Interviewer: How does an antibody grip a surface where oily side chains sit among charges and exposed backbone groups? That is the problem at this site on Lacticaseibacillus acetyl-CoA carboxylase.

The target sequence, possibly a single domain: MNKDAKIICDRIDQHFHPRRNHQYHIDVVNVSFLGKFNFFYKDMSKTERQRSIPLHSVESQDIEYLQQILRGISEHTNLSFEFHGFINGERWASNDRIIERQPSEMELSDGNPF

The starting antibody Fv: VH: QITLKESGPTLVKPTQTLTLTCSFSGFSLSEMGVDVGWIRQPPGKALEWLALIYYDDDTEHTTSLKTRLTISKDTSKNQVVLTMTNMDPVDTATYYCARMSKSIFGNVYYPAIWGQGTTVTVSS VL: ELVLTQPPSVSAAPGQKVTISCSGSSSKFGRLVVSWYQQLPGTAPKLLIYDNNPRPSGIPDRFSGSKSGTSATLGITGLQTGDEADYYCGTAASSNNPGVFGGGTELTVL

The two are predicted to dock like this:
């Protein structure tokens, strides 16, 4: 497993305790001006305070490297990914599909978790 | 090491209900976001999807068998259970459970890690 | 209803290259994600290729996957006698769509 993916997966396991009426996902934040990908564990509930736990920060702008990390995570957990801070119309490296980013980059403010 | 193992009866009479169990080692259903699927293979024939249970307990079933299939989790035993009613000789197959993985390109799932399979014969 | 069509059999000598095709019966195939599985005689299927082209850890790079809008292809180079198996393509499962497997391809190495 990719070393950055292993760090992320280990941190997910430390925090993930699935509960009814909770939704979970992994935020992948492209902080392009810092050359980083930041990863957050999100625990969403209608009845409790929502949680955002920093998982890891990766010094890279390489989409192929991001894909290796995401593959490692997706082999470990079925939690959804949400993509923030990507350019509209930006494509994956391994196929010609568009990265389905979240619609508002202002919602990402500054994604550095540490 | 992640492993899956199917267990259940190897012989079932027509009209009876089949109950199969998938046991996991190397990960925890209660502490991990893991989806589990069931696939079968009749002798000398192709693989056939049966059912999928998501980590949030939502389920999917192949349309042709929807009324006959139930899939559930027993997190206290770290197991997934498949029940199939009204068994018929045409249901004779090897039954596999699998740990699903999610595509990075969308909310789609494929069987990544397979159990060894259990062969179920439905007597004529 | 989607049907995945594979050739029933292919063969080649050790050290050679083969390709196995998987054709979708619907125009929706272009938007689907394809995986490939090896089933050695008497064993469970094993994942070879996922998300159209990546290999899981432990799968050698002589196995390759590609996909176009109408078909997917598994490539195997440097054929070994241990590669004799059935090979299946499959689409991924999603909400209300449990996925589909191809009919399988028997590879003979000789």
């Amino acid at each position: 497993m990719n070393k950055d993916a292993k760090i992320i997966c280990d941190r997910i396991d430390q925090h993930f305790h699935p509960r009814r009426n909770h939704q979970y996902h992994i935020d992948v934040v492209n902080v392009s001006f810092l050359g980083k990908f930041n990863f957050f564990y999100k625990d969403m509930s209608k009845t409790e305070r929502q949680r955002s736990i920093p998982l890891h920060s990766v010094e890279s702008q390489d989409i192929e490297y991001l894909q290796q990390i995401l593959r490692g995570i997706s082999e470990h957990t079925n939690l959804s990914f949400e993509f923030h801070g990507f350019i509209n119309g930006e494509r994956w490296a391994s196929n010609d599909r568009i990265i389905e980013r979240q619609p508002s980059e202002m919602e990402l403010s500054d994604g550095n978790p540490f | 090491q992640i492993t899956l193992k199917e267990s259940g009866p190897t012989l079932v009479k027509p009209t009876q209900t089949l109950t199969l169990t998938c046991s996991f080692s190397g990960f925890s259903l209660s502490e991990m976001g893991v989806d589990v699927g069931w696939i079968r293979q009749p002798p000398g024939k192709a693989l056939e999807w049966l059912a999928l249970i998501y980590y949030d307990d939502d389920t999917e079933h192949t349309t042709s068998l929807k009324t006959r299939l139930t899939i559930s989790k027993d997190t206290s035993k770290n197991q997934v259970v498949l029940t199939m009613t009204n068994m018929d000789p045409v249901d004779t197959a090897t039954y596999y459970c699998a740990r699903m993985s999610k595509s990075i390109f969308g909310n789609v799932y494929y069987p990544a890690i397979w159990g060894q399979g259990t062969t179920v014969t439905v007597s004529s | 209803e989607l049907v995945l069509t594979q050739p029933p059999s292919v063969s080649a000598a050790p050290g050679q290259k083969v390709t196995i095709s998987c054709s979708g019966s619907s125009s929706k195939f272009g938007r689907l994600v394809v995986s490939w599985y090896q089933q050695l005689p008497g064993t469970a299927p094993k994942l070879l290729i996922y998300d159209n082209n990546p290999r899981p850890s432990g799968i050698p790079d002589r196995f390759s996957g590609s996909k176009s809008g109408t078909s997917a292809t598994l490539g195997i180079t440097g054929l070994q006698t241990g590669d004799e198996a059935d090979y299946y393509c499959g689409t991924a499962a999603s909400s209300n769509n449990p996925g589909v497997f191809g009919g399988g391809t028997e590879l003979t190495v000789l």

Designer: It has to cover the oily parts without leaving buried polar groups unpaired. The structures and binding effects here all come from computer modelling of the interface, not from measurement. Numbering is sequential along each chain.

Interviewer: What does heavy-chain Gly33→Ala, in CDR-H1, do?

Designer: Predicted affinity increases, and the edit is carried forward. Alanine keeps the backbone hydrogen bond with target Asn78, gives up one to Thr77, and settles against target Phe16 and Leu79. Its methyl probably fills a small hydrophobic space, outweighing the packing that heavy-chain Lys102 and Tyr109 lose against target Asn78.

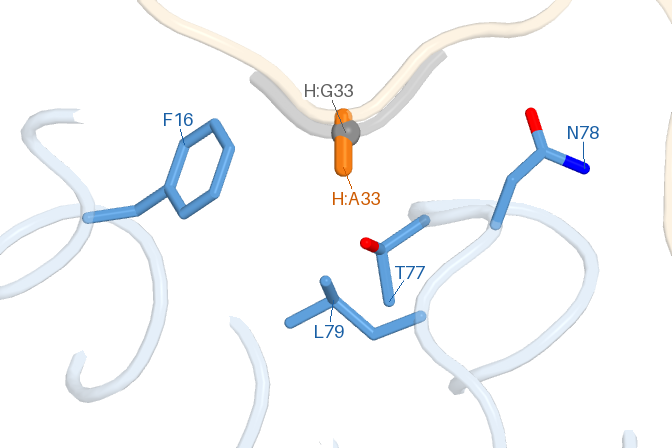
Heavy-chain Gly33→Ala, old residue gray and new orange, with target Phe16, Thr77, Asn78 and Leu79 in blue. Only one of the repeated predictions is pictured each time, with dashes for its possible hydrogen bonds; the text counts only contacts that most of the models share.

Interviewer: And light-chain Val33→Leu, in CDR-L1?

Designer: This design is predicted to bind more tightly, so leucine stays. Valine only grazes target Arg97, whereas leucine rests against it. The extra reach plausibly buries more of the arginine's long side chain.

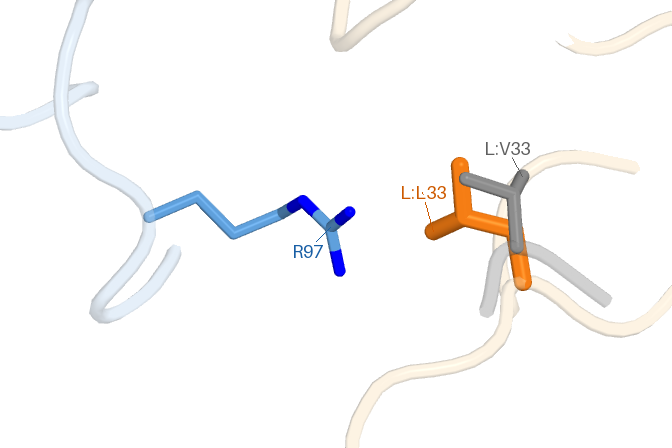
Light-chain Val33→Leu beside target Arg97.

Interviewer: What about heavy-chain Glu31→Lys + Asp35→Asn, both in CDR-H1?

Designer: Predicted affinity increases, making this the best design so far. Lys31 merely brushes target Asp13 and Phe16. Asn35 keeps aspartate's packing and backbone hydrogen bond with target Asn78, though not its side-chain bond. Heavy-chain Tyr55 gains packing against target Tyr24 and hydrogen bonds to Ser80. Shedding negative charge may help, but neither edit can take the credit alone.

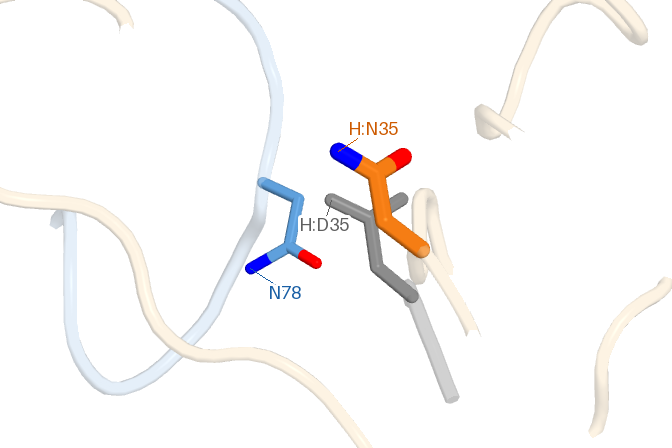
Heavy-chain Asp35→Asn beside target Asn78.

Interviewer: How does heavy-chain Asn35→Thr compare?

Designer: It is predicted to bind more weakly, so asparagine remains. Threonine adds a hydrogen bond to target Asn78, yet heavy-chain Tyr55 loses its packing against target Tyr24. The branched side chain may shift its neighbours at a cost the new bond cannot repay.

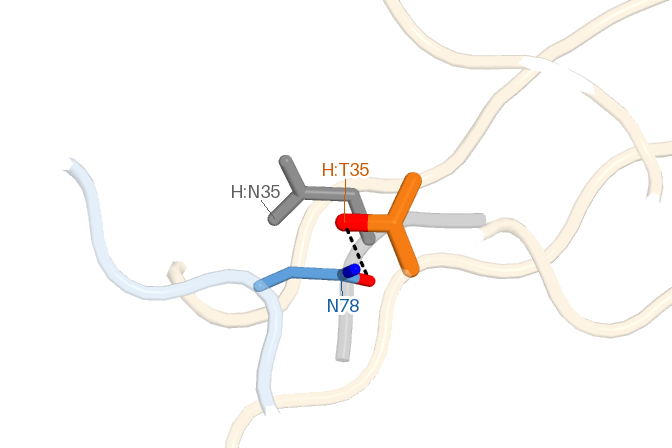
Heavy-chain Asn35→Thr beside target Asn78.

Interviewer: Take heavy-chain Ala33→Ser + light-chain Tyr50→Glu, the latter in the framework.

Designer: Predicted affinity decreases sharply, and both are dropped. Serine keeps alanine's contacts and adds a hydrogen bond to target Thr77. Tyrosine hydrogen-bonds to target Arg71 and Glu75, whereas glutamate forms a salt bridge with the first but brings like charge near the second. Heavy-chain Tyr55 also loses its bonds to target Ser80. Repulsion or a hydroxyl in an oily spot could be responsible, and this design cannot separate them.

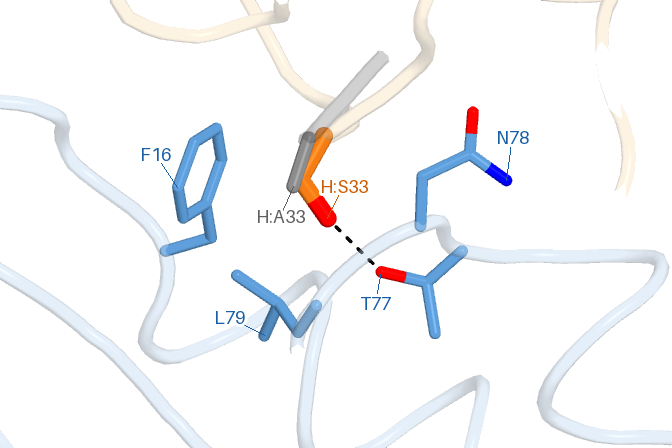
Heavy-chain Ala33→Ser among target Phe16, Thr77, Asn78 and Leu79.

Interviewer: What of heavy-chain Ile104→Pro + light-chain Arg31→Ser, in CDR-H3 and CDR-L1?

Designer: Predicted affinity is about the same, and neither is kept. Isoleucine lies against target Gln67, Leu70 and Arg71 on a helix, while proline retains only Arg71. Serine preserves the backbone hydrogen bond to target Arg97. Gains elsewhere, including heavy-chain Phe105 against target Gln67, may offset the losses.

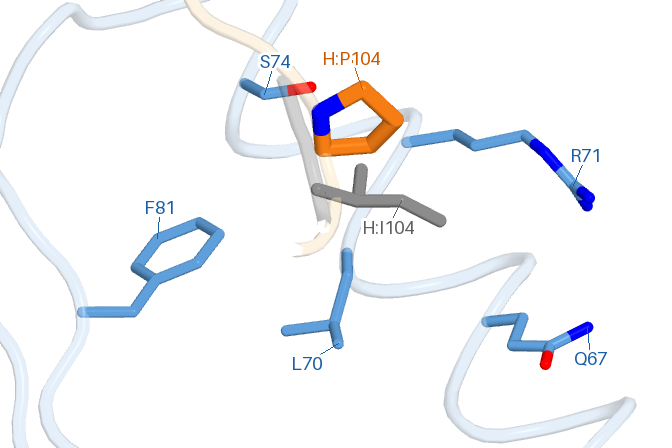
Heavy-chain Ile104→Pro near target Gln67, Leu70 and Arg71.

Interviewer: And heavy-chain Lys31→Ile?

Designer: Predicted binding hardly changes, so lysine stays. Isoleucine makes fuller contact with target Asp13, but hydrogen bonds disappear between heavy-chain Lys102 and target Ser74, and between light-chain Tyr50 and target Glu75. A positive charge seems unnecessary here.

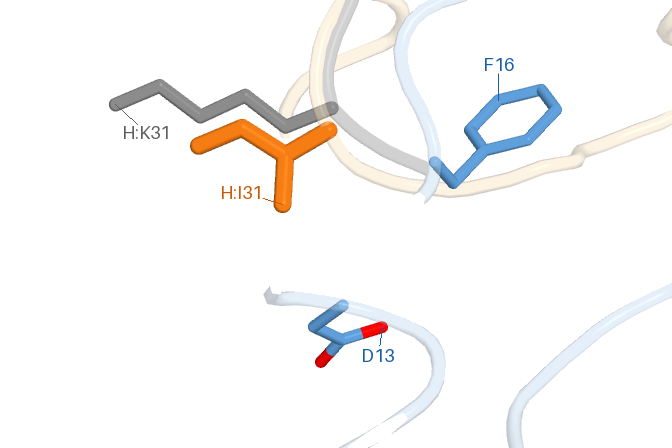
Heavy-chain Lys31→Ile near target Asp13 and Phe16.

Interviewer: What happens with heavy-chain Tyr55→Arg, in CDR-H2?

Designer: The design is predicted to bind far more weakly and is set aside. Tyrosine nestles against target Tyr24, Asn78 and Leu79, hydrogen-bonding to Ser80 and the Tyr24 backbone. The arginine variant cannot be placed reliably, so its contacts are unknown. A flexible, charged chain is presumably a poor substitute for that ring.

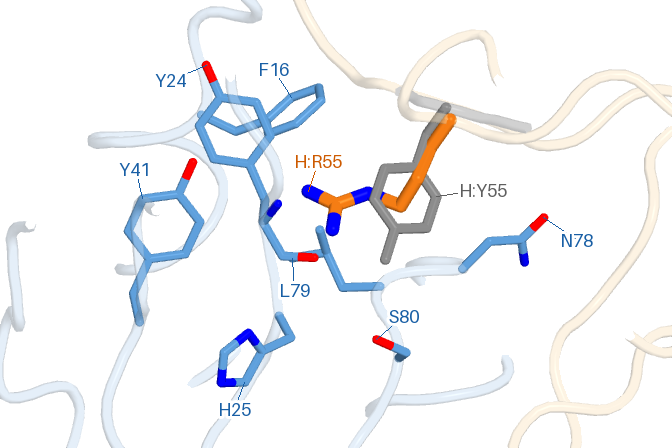
Heavy-chain Tyr55→Arg, laid onto the earlier design's pose, near target Tyr24, Asn78, Leu79 and Ser80.

Interviewer: How about heavy-chain Tyr55→Asn + Ser103→Thr?

Designer: There is a large decrease in predicted affinity, so neither is adopted. Asparagine bonds to the backbone of target Asn78 but loses the ring's packing and its bonds to target Tyr24 and Ser80. In CDR-H3, threonine only skims the target, as serine does. Losing the ring is the likelier cause, given the arginine result, though threonine may contribute.

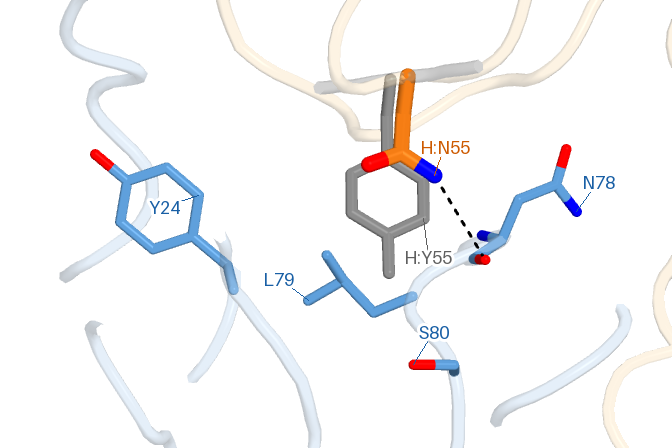
Heavy-chain Tyr55→Asn near target Tyr24, Asn78, Leu79 and Ser80.

Interviewer: What does heavy-chain Phe105→Asp do in CDR-H3?

Designer: It leaves predicted affinity roughly level, and phenylalanine is retained. The ring lies against target Trp92, Asn95 and Arg97. Aspartate instead meets target Phe83, Trp92 and Glu100, hydrogen-bonding to Trp92 and the Glu100 backbone. Those bonds may balance the nearby like charge and some lost heavy-chain Tyr55 contacts.

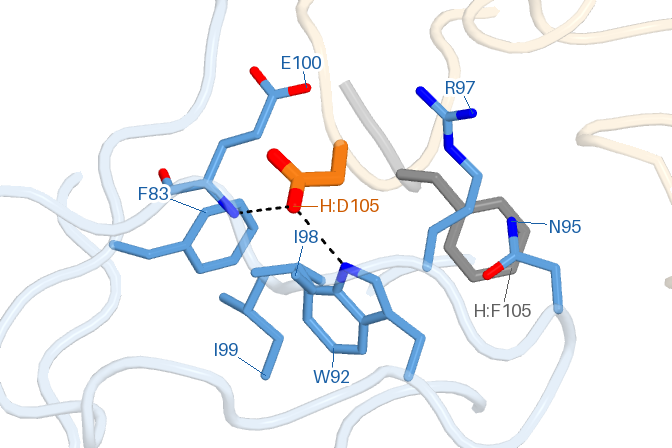
Heavy-chain Phe105→Asp among target Phe83, Trp92, Asn95, Arg97 and Glu100.

Interviewer: And light-chain Leu32→Glu, in CDR-L1?

Designer: No real change in binding is predicted, so leucine remains. Both side chains scarcely reach target Arg97, and glutamate is probably too peripheral to benefit from the opposite charge.

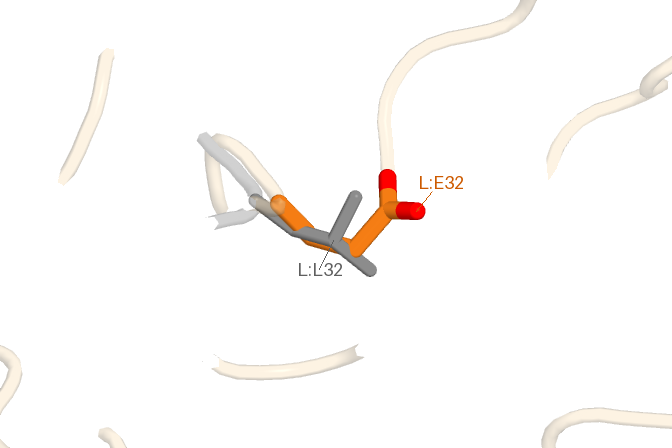
Light-chain Leu32→Glu, with no target residue close enough to be drawn.

Interviewer: What about heavy-chain Lys102→Pro, in CDR-H3?

Designer: Predicted affinity decreases greatly, and lysine stays. Lysine stretches along target Leu79, Ser80 and Phe81 and makes a backbone hydrogen bond to Ser74. Proline touches target Ser74 and Asn78 without that bond, and heavy-chain Tyr55 loses its bonds to target Ser80. Proline's short, rigid ring may both forfeit the reach and reshape the loop.

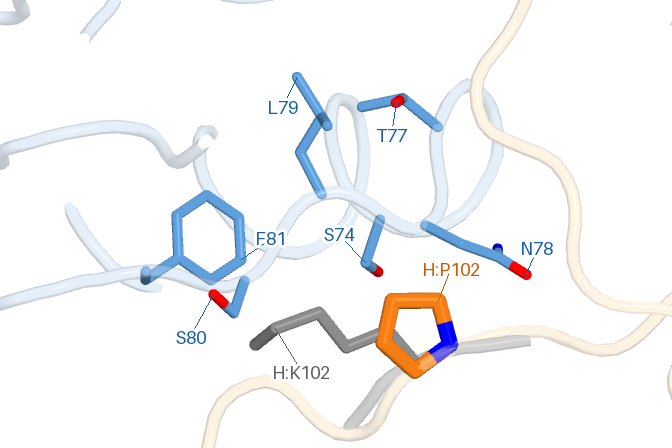
Heavy-chain Lys102→Pro near target Ser74, Asn78, Leu79, Ser80 and Phe81.

Interviewer: How does heavy-chain Ser30→Ala + Lys102→Arg fare?

Designer: It is predicted to bind more weakly and is not carried forward. CDR-H1 position 30 stays at the fringe of target Phe16 and Pro18. Arginine contacts target Asn78 and Phe81 but loses the Ser74 bond and the packing against Leu79 and Ser80. Its broader tip may fit less well, although the two edits are not separated.

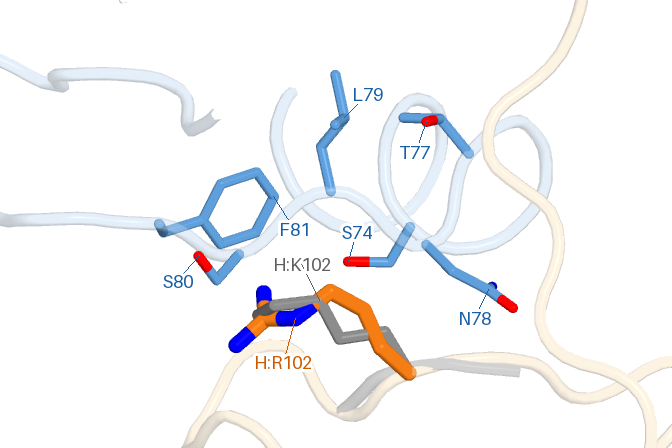
Heavy-chain Lys102→Arg near target Ser74, Asn78, Leu79, Ser80 and Phe81.

Interviewer: And light-chain Arg31→Ser by itself?

Designer: Predicted affinity is essentially unchanged, so arginine remains. The hydrogen bond to target Arg97 uses this residue's backbone, which serine supplies too. That also suggests heavy-chain Ile104→Pro is roughly neutral in the earlier pairing.

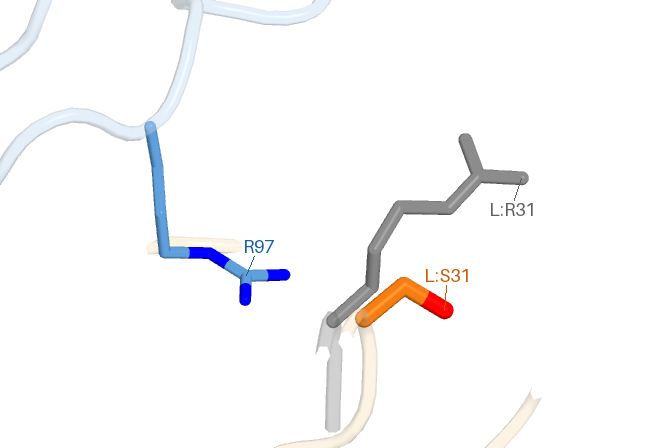
Light-chain Arg31→Ser beside target Arg97.

Interviewer: What comes of heavy-chain Asn35→Asp + Lys102→Arg?

Designer: Predicted affinity decreases, and the best design so far stands. Aspartate regains a hydrogen bond to target Asn78. Arginine keeps the target Ser74 bond here and adds one to the Asn78 backbone, but loses packing against Leu79 and Phe81. Heavy-chain Tyr55 loses its packing against target Tyr24 and Asn78. Poorer packing may outweigh the added bonds, and either edit could contribute.

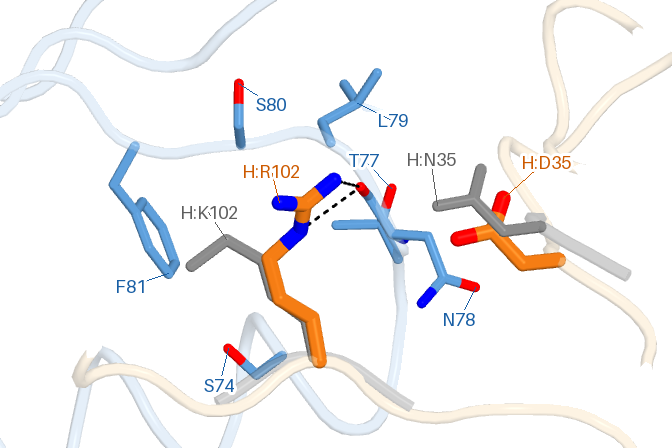
Heavy-chain Asn35→Asp + Lys102→Arg near target Ser74, Asn78, Leu79, Ser80 and Phe81.

Interviewer: Which design ranks highest overall?

Designer: The one with heavy-chain Glu31→Lys + Gly33→Ala + Asp35→Asn and light-chain Val33→Leu. It is predicted to bind far more tightly than the start, and its interface is modelled with confidence.

Its sequence: VH: QITLKESGPTLVKPTQTLTLTCSFSGFSLSKMAVNVGWIRQPPGKALEWLALIYYDDDTEHTTSLKTRLTISKDTSKNQVVLTMTNMDPVDTATYYCARMSKSIFGNVYYPAIWGQGTTVTVSS VL: ELVLTQPPSVSAAPGQKVTISCSGSSSKFGRLLVSWYQQLPGTAPKLLIYDNNPRPSGIPDRFSGSKSGTSATLGITGLQTGDEADYYCGTAASSNNPGVFGGGTELTVL

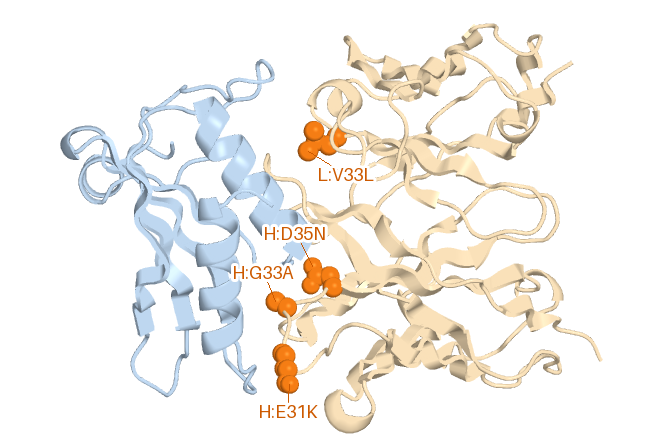
The whole final complex, target pale blue and binder pale orange, with side chains that differ from the start as orange spheres.

Interviewer: So what does this target want from a binder?

Designer: The predictions favor a close fit around target Asn78, Leu79 and Ser80. On the heavy chain, that means a small nonpolar alanine at 33, asparagine rather than threonine at 35, tyrosine's ring and hydroxyl at 55, and a long, slender lysine at 102. On the light chain, they favor leucine at 33 to reach target Arg97 and, less certainly, a neutral tyrosine at 50 between target Arg71 and Glu75.

Heavy-chain positions 31, 104 and 105 and light-chain positions 31 and 32 appear more forgiving. The predictions argue against replacing heavy-chain Tyr55, against proline and probably arginine at heavy-chain 102, and against gaining a hydrogen bond at the expense of the surrounding packing.